Student: The target is a nuclear transport factor 2 family protein from Gammaproteobacteria.

Target sequence: MSDEAKIRKIMELYTIGTYEGDANKLHQSFHPKAVMNGYLMGELMIATPDPFIEEMCKAPIKNATTDYKGEITYIDIAGKVATVILKEIGFPGGLSFTNYFHLIDDGSGWKIISKAFNSTP

Starting nanobody sequence: QVQLQESGGGLVQPGGSLTLSCAASGYTSGILTMGWFRQAPGKENEGVAAINVKYGSTTYADSVKGRFTISRDNAKDTVYLRMNSLKPEDTAIYYCASLTILPDGRGFKFYWGQGTQVTVSS

Predicted starting complex, target first:
């Protein structure tokens, strides 16, 4: 499987994990030392994936709406690092996200090492 | 901490109407979205409607579109669910929920009310 195909599978774990509230899929998509920073409706978040995963498992999107979609709009691979831009729409309350992901293959496979995000609104 | 208190549940005939309310208290300045979930006997919890508290945009489950309306009183930290054309399959415990950003920016939390029973029966 190509590195692009492996990265797309990681993003699939992230999107399906987010929609279903599946902690196992979400943990598999993130590196253990990953960070998650951004703006949620104009409020700054400086965080890690674990609080996000915990809350998504409590209130899975699938239980609120079927409109959730994630779309990769950019992918660039340089050796063992990569950038992915993922647009997410269809959250409850009409939220959408632009996510800037960095991924790394540290020898154990590709994982998300950083997520920087902004919501709309 | 956010506290959510639902009211307005009850017994109603098919085709009837009912309005639920949910009052928020405590750390209400962090509330970004409020909404309603429901749980029918033997079924998983399902989302019904949500409203963005800043911009007023709304979302609805397909099963309730055109029948239910979520609204918010900006001055009272209260959301309402007006339910029209009620069907027996709308019978459930209805829970208010909020998406709330934590004060230090380290994450967000969902807060839940205790629920209010809606029964649609002839």
């Amino acid at each position: 499987m190509s590195d692009e195909a492996k990265i797309r599978k990681i993003m699939e774990l992230y999107t399906i994990g987010t929609y279903e509230g599946d902690a196992n899929k979400l943990h598999q998509s993130f590196h253990p030392k990953a960070v998650m920073n951004g703006y949620l409706m104009g409020e700054l978040m400086i965080a890690t994936p674990d609080p996000f995963i915990e809350e998504m498992c409590k209130a899975p999107i699938k239980n609120a709406t079927t409109d959730y979609k994630g779309e990769i709009t950019y992918i660039d691979i340089a050796g063992k690092v990569a950038t992915v831009i993922l647009k997410e729409i269809g959250f409850p309350g009409g939220l959408s996200f632009t996510n800037y992901f960095h991924l790394i293959d540290d020898g154990s496979g590709w994982k998300i090492i950083s997520k920087a995000f902004n919501s709309t609104p | 901490q956010v506290q959510l208190q639902e009211s307005g549940g009850g017994l109603v005939q098919p085709g009837g109407s009912l309005t639920l309310s949910c009052a928020a208290s405590g750390y209400t300045s962090g509330i970004l979205t409020m909404g309603w979930f429901r749980q029918a006997p033997g079924k998983e919890n399902e989302g019904v409607a949500a409203i963005n508290v800043k911009y007023g945009s709304t979302t609805y489950a397909d099963s309730v579109k055109g029948r239910f309306t979520i609204s918010r009183d900006n001055a009272k930290d209260t959301v309402y669910l007006r339910m029209n054309s009620l069907k027996p399959e709308d019978t459930a415990i209805y829970y208010c929920a909020s998406l709330t950003i934590l004060p230090d920016g380290r994450g967000f939390k969902f807060y839940w009310g205790q629920g209010t029973q809606v029964t649609v029966s002839s």

Every structure and outcome here is a computed prediction about the interface, not a measurement.

The first trial is I101→F in the nanobody's CDR3, numbering each chain sequentially. What happens?

Tutor: It is predicted to be deleterious, so the starting design remains the reference, our best so far. I101 rests against the target's E43 and M45, whereas the phenylalanine variant cannot be placed reliably on the target. An aromatic ring may be too bulky for this spot.

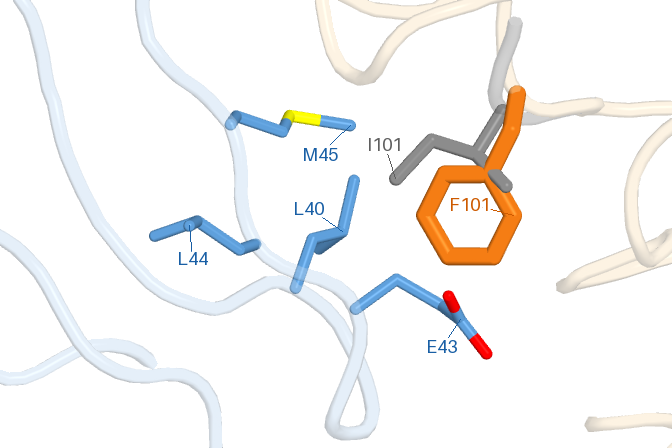
I101→F beside target L40, E43 and M45, with the old side chain gray, the new one orange and the target's residues blue. In every panel, a dashed line is a polar contact in that particular model; a bond that most other predictions lack is treated as absent in the text.

Student: What about K109→E, also in CDR3?

Tutor: The nanobody is less likely to bind, by the model. K109 lies against the target's E55 and forms a salt bridge with it, despite the target's positive K58 nearby. With glutamate, no dependable binding arrangement emerges. Turning the attraction to E55 into repulsion probably costs more than any relief near K58.

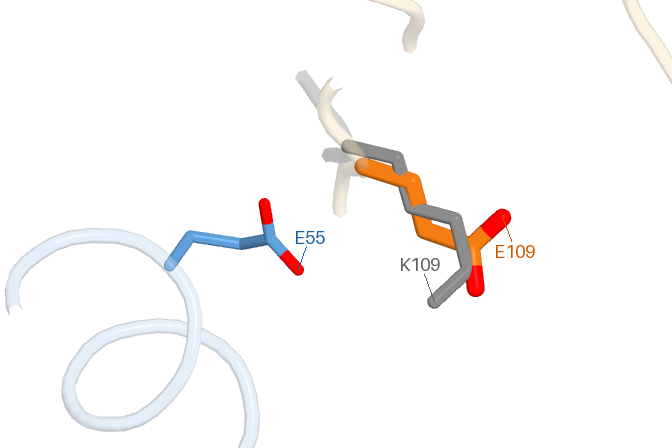
K109→E next to target E55.

Student: How does L99→F, near the start of CDR3, fare?

Tutor: The modelled interface improves, and this becomes the reference. Leucine only grazes the target's L95, while phenylalanine settles against the target's L40. The larger side chain plausibly reaches hydrophobic surface that leucine cannot. Elsewhere, nanobody N45 gains a backbone hydrogen bond to target N63, and nanobody F108 gains contact with target M45.

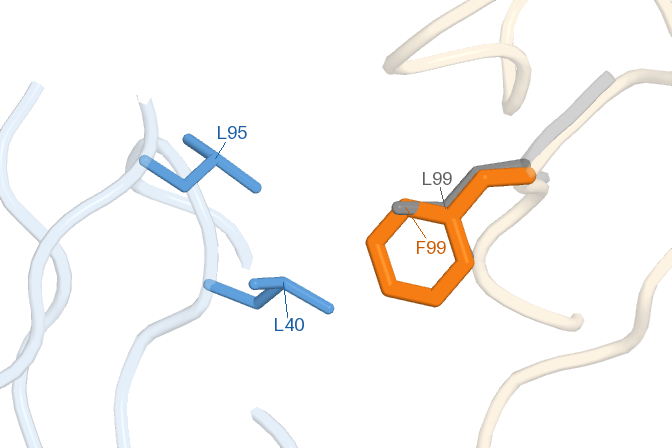
L99→F with target L40 and L95.

Student: With F99 in place, what does A50→H in CDR2 do?

Tutor: The modelled interface deteriorates, so alanine stays. Both side chains touch the target's P92, but with histidine, nanobody T59 loses its packing against target G93, and K109 loses its salt bridge to target E55. The ring finds no new partner and may nudge the nanobody out of position.

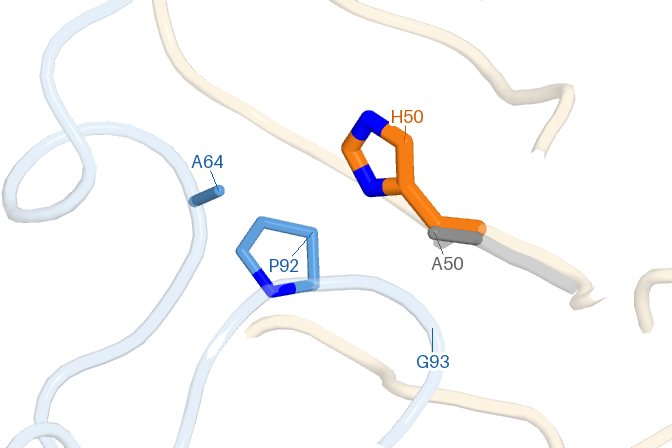
A50→H near target A64, P92 and G93.

Student: And L32→Q + G107→N, in CDR1 and CDR3?

Tutor: That pair is predicted to be strongly deleterious. In the reference, L32 sits against the target's L40 and M41, and G107 just brushes the target's M45. The variant has no trustworthy placement. A polar glutamine could be a poor match for those greasy neighbours, or losing glycine could strain CDR3, but the trial cannot separate the two.

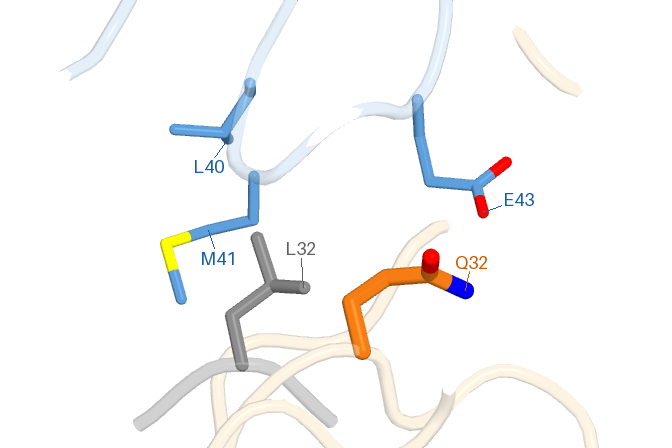
L32→Q alongside target L40, M41 and E43.

Student: What comes of I101→T?

Tutor: Binding becomes less likely, by the model. Threonine keeps the contact with the target's E43 but gives up M45, and the salt bridge from nanobody K109 to target E55 disappears. Threonine is branched like isoleucine, but shorter and polar. Taken with the phenylalanine result, this suggests the position suits a medium-sized aliphatic side chain.

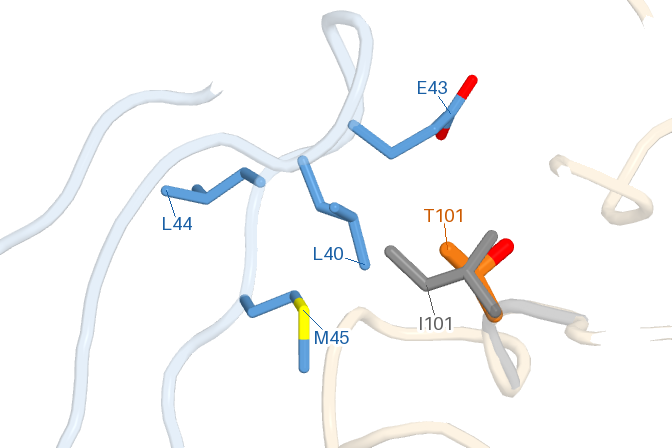
I101→T with target L40, E43 and M45.

Student: How about F110→M in CDR3?

Tutor: The mutation is predicted to be deleterious. F110 leans on the target's E55 and A59, and its backbone hydrogen bonds to E55. Methionine preserves that bond and the A59 contact but no longer packs against E55, and the neighbouring nanobody K109 loses its salt bridge. A flat ring may support the glutamate better than a flexible chain does.

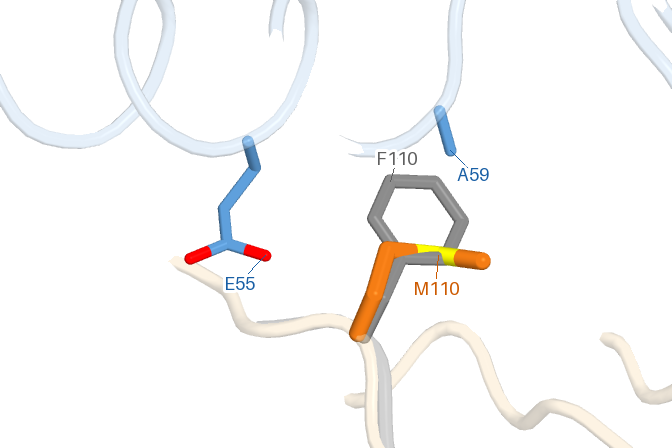
F110→M beside target E55 and A59.

Student: What happens with Y55→F + I101→K, in CDR2 and CDR3?

Tutor: The modelled interface deteriorates sharply. In the reference, nanobody Y55 contacts target M41 and P121, and I101 contacts target E43 and M45. The variant's position is too uncertain to read new contacts. Lysine might seem a natural partner for E43, but it also brings charge to a partly hydrophobic spot. That is a plausible cause, though the missing tyrosine hydroxyl could matter too.

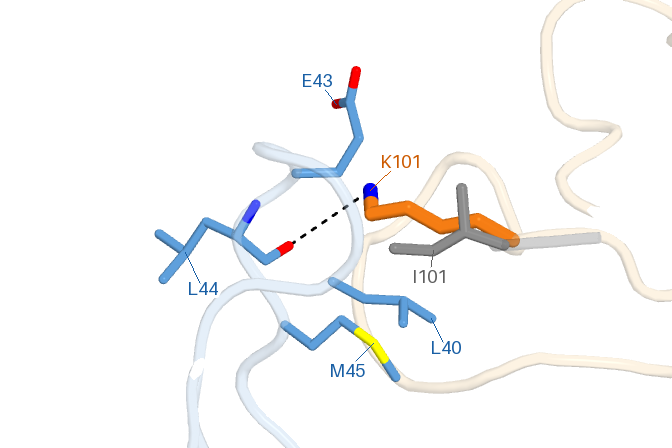
I101→K near target L40, E43 and M45.

Student: And T33→V + K54→R, in CDR1 and CDR2?

Tutor: This variant is much more likely to bind, by the model, and both mutations join F99 in the reference. T33 only skims the target's G93 and L95, while valine, with a methyl in place of the hydroxyl, packs against L95. K54 hardly reaches the target's M41, while arginine lies along it and forms a salt bridge with the target's E43. In the framework, F37 gains contact with target A64, and N45 loses its bond to target N63. Better hydrophobic matching and arginine's longer reach may both help, but neither is tested alone.

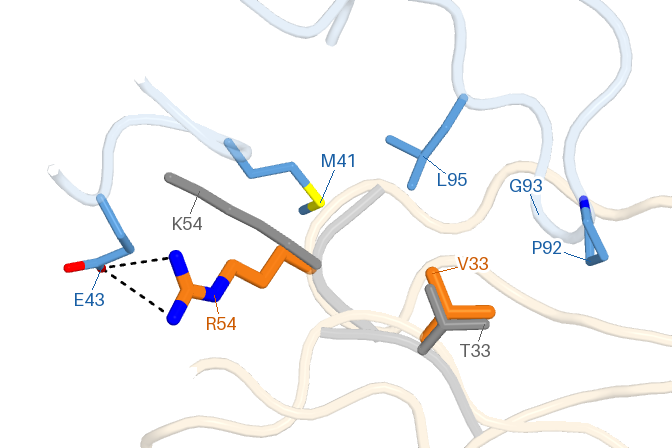
T33→V + K54→R with target M41, E43, G93 and L95.

Student: What does F110→H do to this reference?

Tutor: It is predicted to be deleterious, so the reference is unchanged. Histidine keeps the backbone hydrogen bond to the target's E55 and the packing against E55 and A59, and it even adds a hydrogen bond to E55. The contacts do not explain this result.

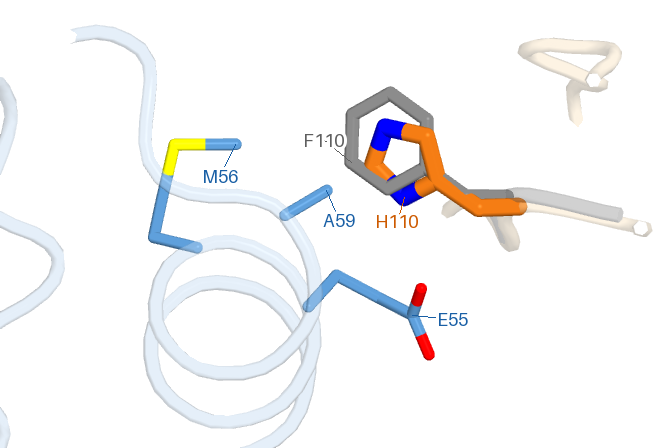
F110→H beside target E55, M56 and A59.

Student: How does R54→S + R106→Y, in CDR2 and CDR3, turn out?

Tutor: The model makes binding much less likely. Serine scarcely reaches the target's M41 and cannot form the salt bridge to E43. Position 106 stays at the fringe of the target's I46 and A47 with either side chain. Nanobody T59 gains contact with target P92, while F37 loses target A64. The contacts point to losing R54 as the main cost, although the paired change leaves that an inference.

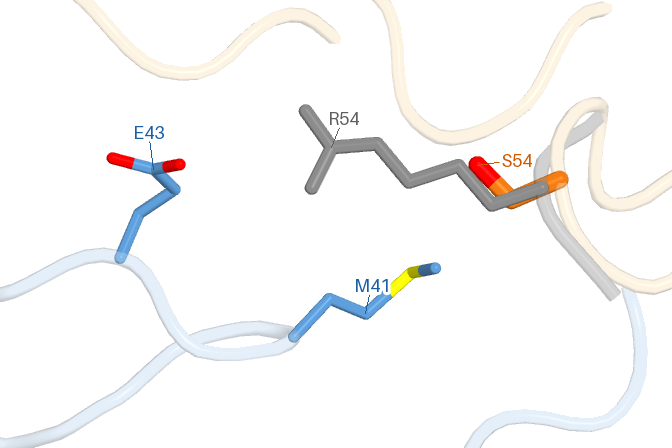
R54→S next to target M41 and E43.

Student: What about T59→G in CDR2?

Tutor: The modelled interface deteriorates greatly. Threonine both packs against the target's G93 and hydrogen bonds to its backbone, whereas glycine makes no lasting contact. Nanobody V33 also shifts from target L95 to G93. A target glycine leaves its backbone accessible, and a short hydroxyl-bearing side chain seems well suited to holding it.

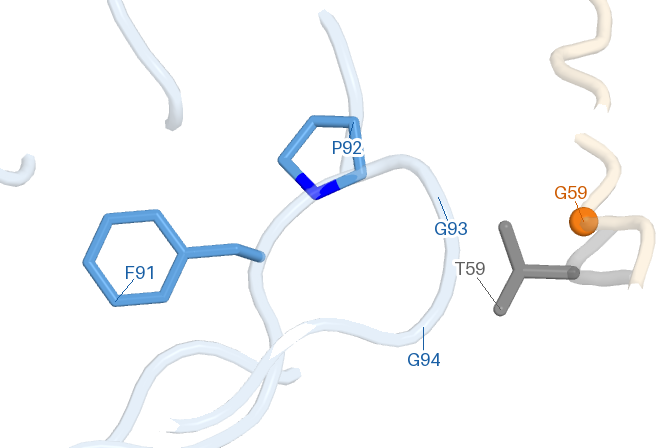
T59→G by target F91, P92, G93 and G94.

Student: And F108→K in CDR3?

Tutor: That is predicted to be strongly deleterious. F108 nestles against F52, E55 and M56 on a target helix, and with lysine the model finds no convincing way to seat the nanobody. Although E55 offers an opposite charge, F52 and M56 probably need a hydrophobic partner, and burying a charged group between them would be costly.

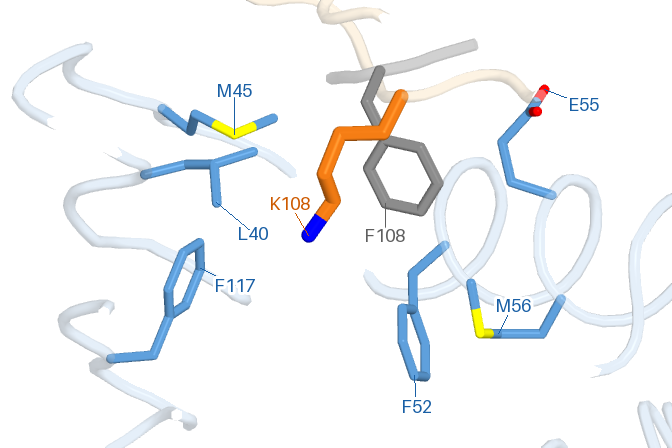
F108→K among target M45, F52, E55 and M56.

Student: What is the result of T59→V + K109→I?

Tutor: The nanobody is far less likely to bind, by the model, and its placement becomes uncertain. Valine resembles threonine in shape but lacks the hydroxyl that bonds to the target's G93 backbone. Isoleucine cannot replace lysine's salt bridge to the target's E55. Either loss could be responsible, and both fit the earlier single mutations at these positions.

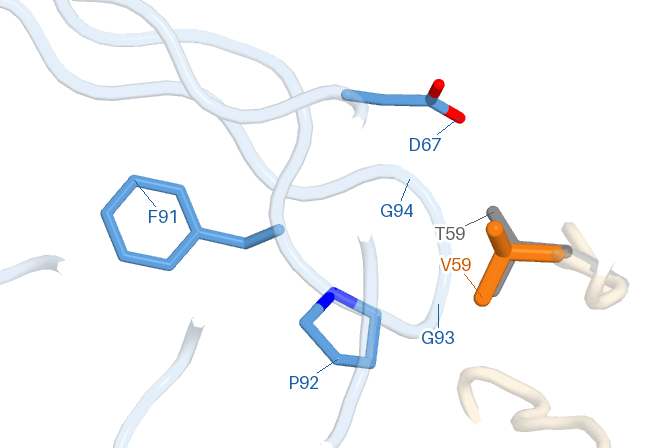
T59→V, overlaid on the earlier design's pose, with target F91, P92, G93 and G94.

Student: How do the CDR3 neighbours G107→Y + F108→L fare?

Tutor: The modelled interface deteriorates badly. Where glycine only brushes the target's M45, tyrosine reaches its A47 and P51. Leucine, however, contacts target L40 in place of the helix residues F52, E55 and M56. Nanobody F99 and I101 both lose target L40, and V33 loses target L95. The pair seems to rearrange the hydrophobic centre of the interface, at a cost that the new contacts do not repay.

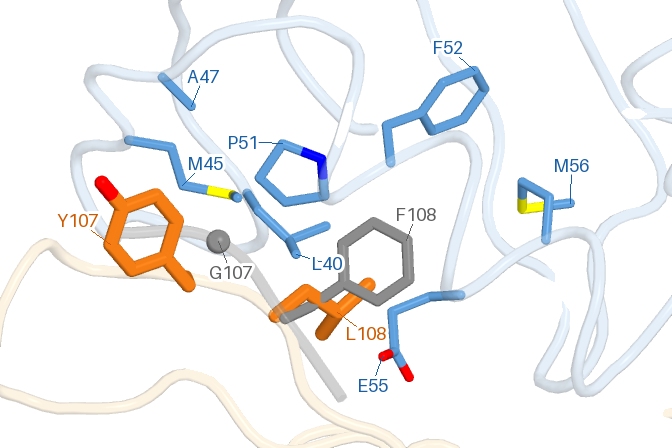
G107→Y + F108→L with target L40, A47, P51, F52, E55 and M56.

Student: What about V53→T + S57→I + F110→H, across CDR2 and CDR3?

Tutor: The combination is predicted to be beneficial, and all three enter the reference. Position 53 has no stable contact with the target before or after. At 57, serine's hydrogen bond to the target's G93 backbone gives way to isoleucine packing against G93 and P121, and nanobody N52 also gains packing against G93. H110 keeps the backbone bond to target E55 and the contact with A59, while trading its packing against E55 for another hydrogen bond to it. Since F110→H alone is unfavourable, the gain may come from closer packing around CDR2, but no variant isolates I57 or T53.

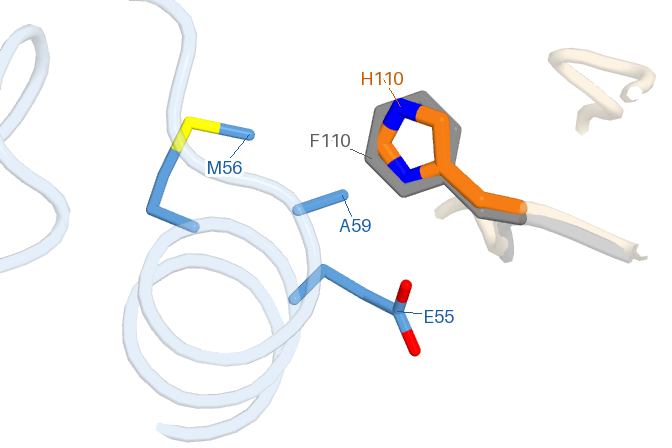
F110→H with target E55, M56 and A59.

Student: What happens with N52→L + K109→N, in CDR2 and CDR3?

Tutor: By the model, binding is much less likely. Nanobody N52 fits against the target's M41 and G93 and hydrogen bonds to the G93 backbone, which leucine's side chain cannot do. Asparagine at 109 lacks the charge for a salt bridge with target E55. The variant yields no reliable complex, so the loss of either polar link remains only a possible explanation.

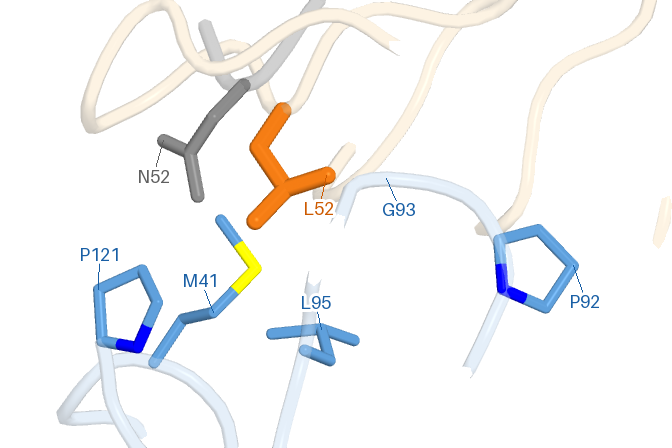
N52→L near target M41, G93 and P121.

Student: And F108→M?

Tutor: The modelled interface deteriorates, so phenylalanine stays. Methionine touches the target's M45 instead of F52, E55 and M56. The nanobody's E44 and N45 gain hydrogen bonds to target N63, but its F37, F99 and I101 lose contact with target A64, L95 and L40, respectively. Hydrophobicity alone appears insufficient here, and the broad, rigid ring may be what engages the helix.

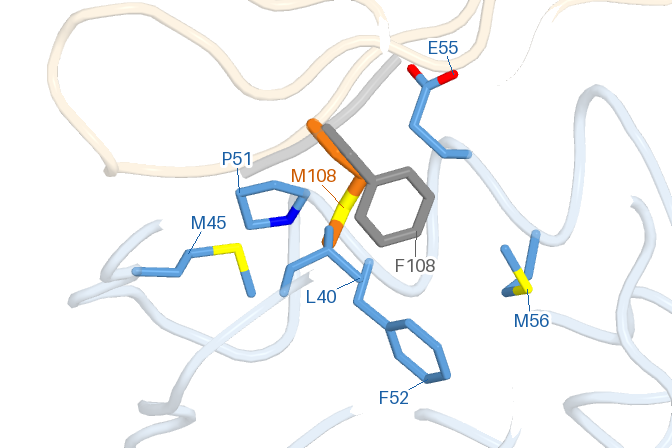
F108→M among target M45, F52, E55 and M56.

Student: Which design is best overall?

Tutor: The one carrying T33→V + V53→T + K54→R + S57→I + L99→F + F110→H. By the model, it is much more likely to bind than the starting nanobody, and its interface is predicted with confidence.

Final sequence: QVQLQESGGGLVQPGGSLTLSCAASGYTSGILVMGWFRQAPGKENEGVAAINTRYGITTYADSVKGRFTISRDNAKDTVYLRMNSLKPEDTAIYYCASFTILPDGRGFKHYWGQGTQVTVSS

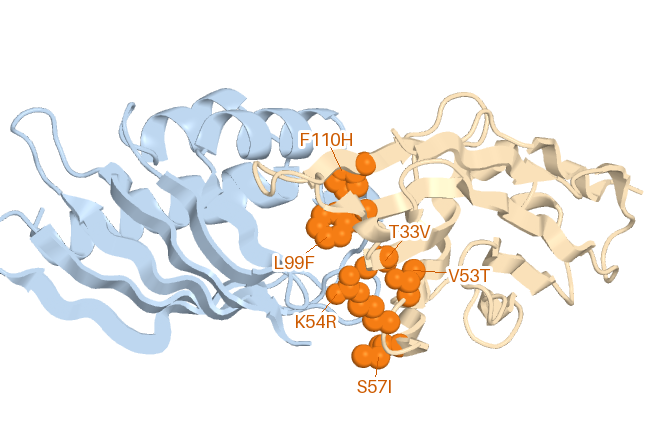
The whole final complex, with the target pale blue, the nanobody pale orange and the side chains that differ from the start as orange spheres.

Student: What does this target want from a binder?

Tutor: The predictions favour hydrophobic cover over the target's L40, M41 and L95, supplied by the nanobody's aliphatic L32, V33 and I101 and aromatic F99. They also favour phenylalanine at 108 against the target's F52 and M56.

Around that centre, they favour long, positive side chains, with R54 paired to target E43 and K109 to target E55. The target's G93 backbone suits the short hydrogen-bonding side chains of N52 and T59, with I57 packing alongside. Backbone bonds from nanobody G47 and G105 to target N63 and I46 add further support.

The predictions argue against replacing the ring at 108, putting a bulky residue like histidine at 50, or making 101 aromatic or polar. They also disfavour variants that give up the salt bridges or the hydrogen bonds from 52 and 59, and those that gain contacts at the edge while loosening the hydrophobic centre.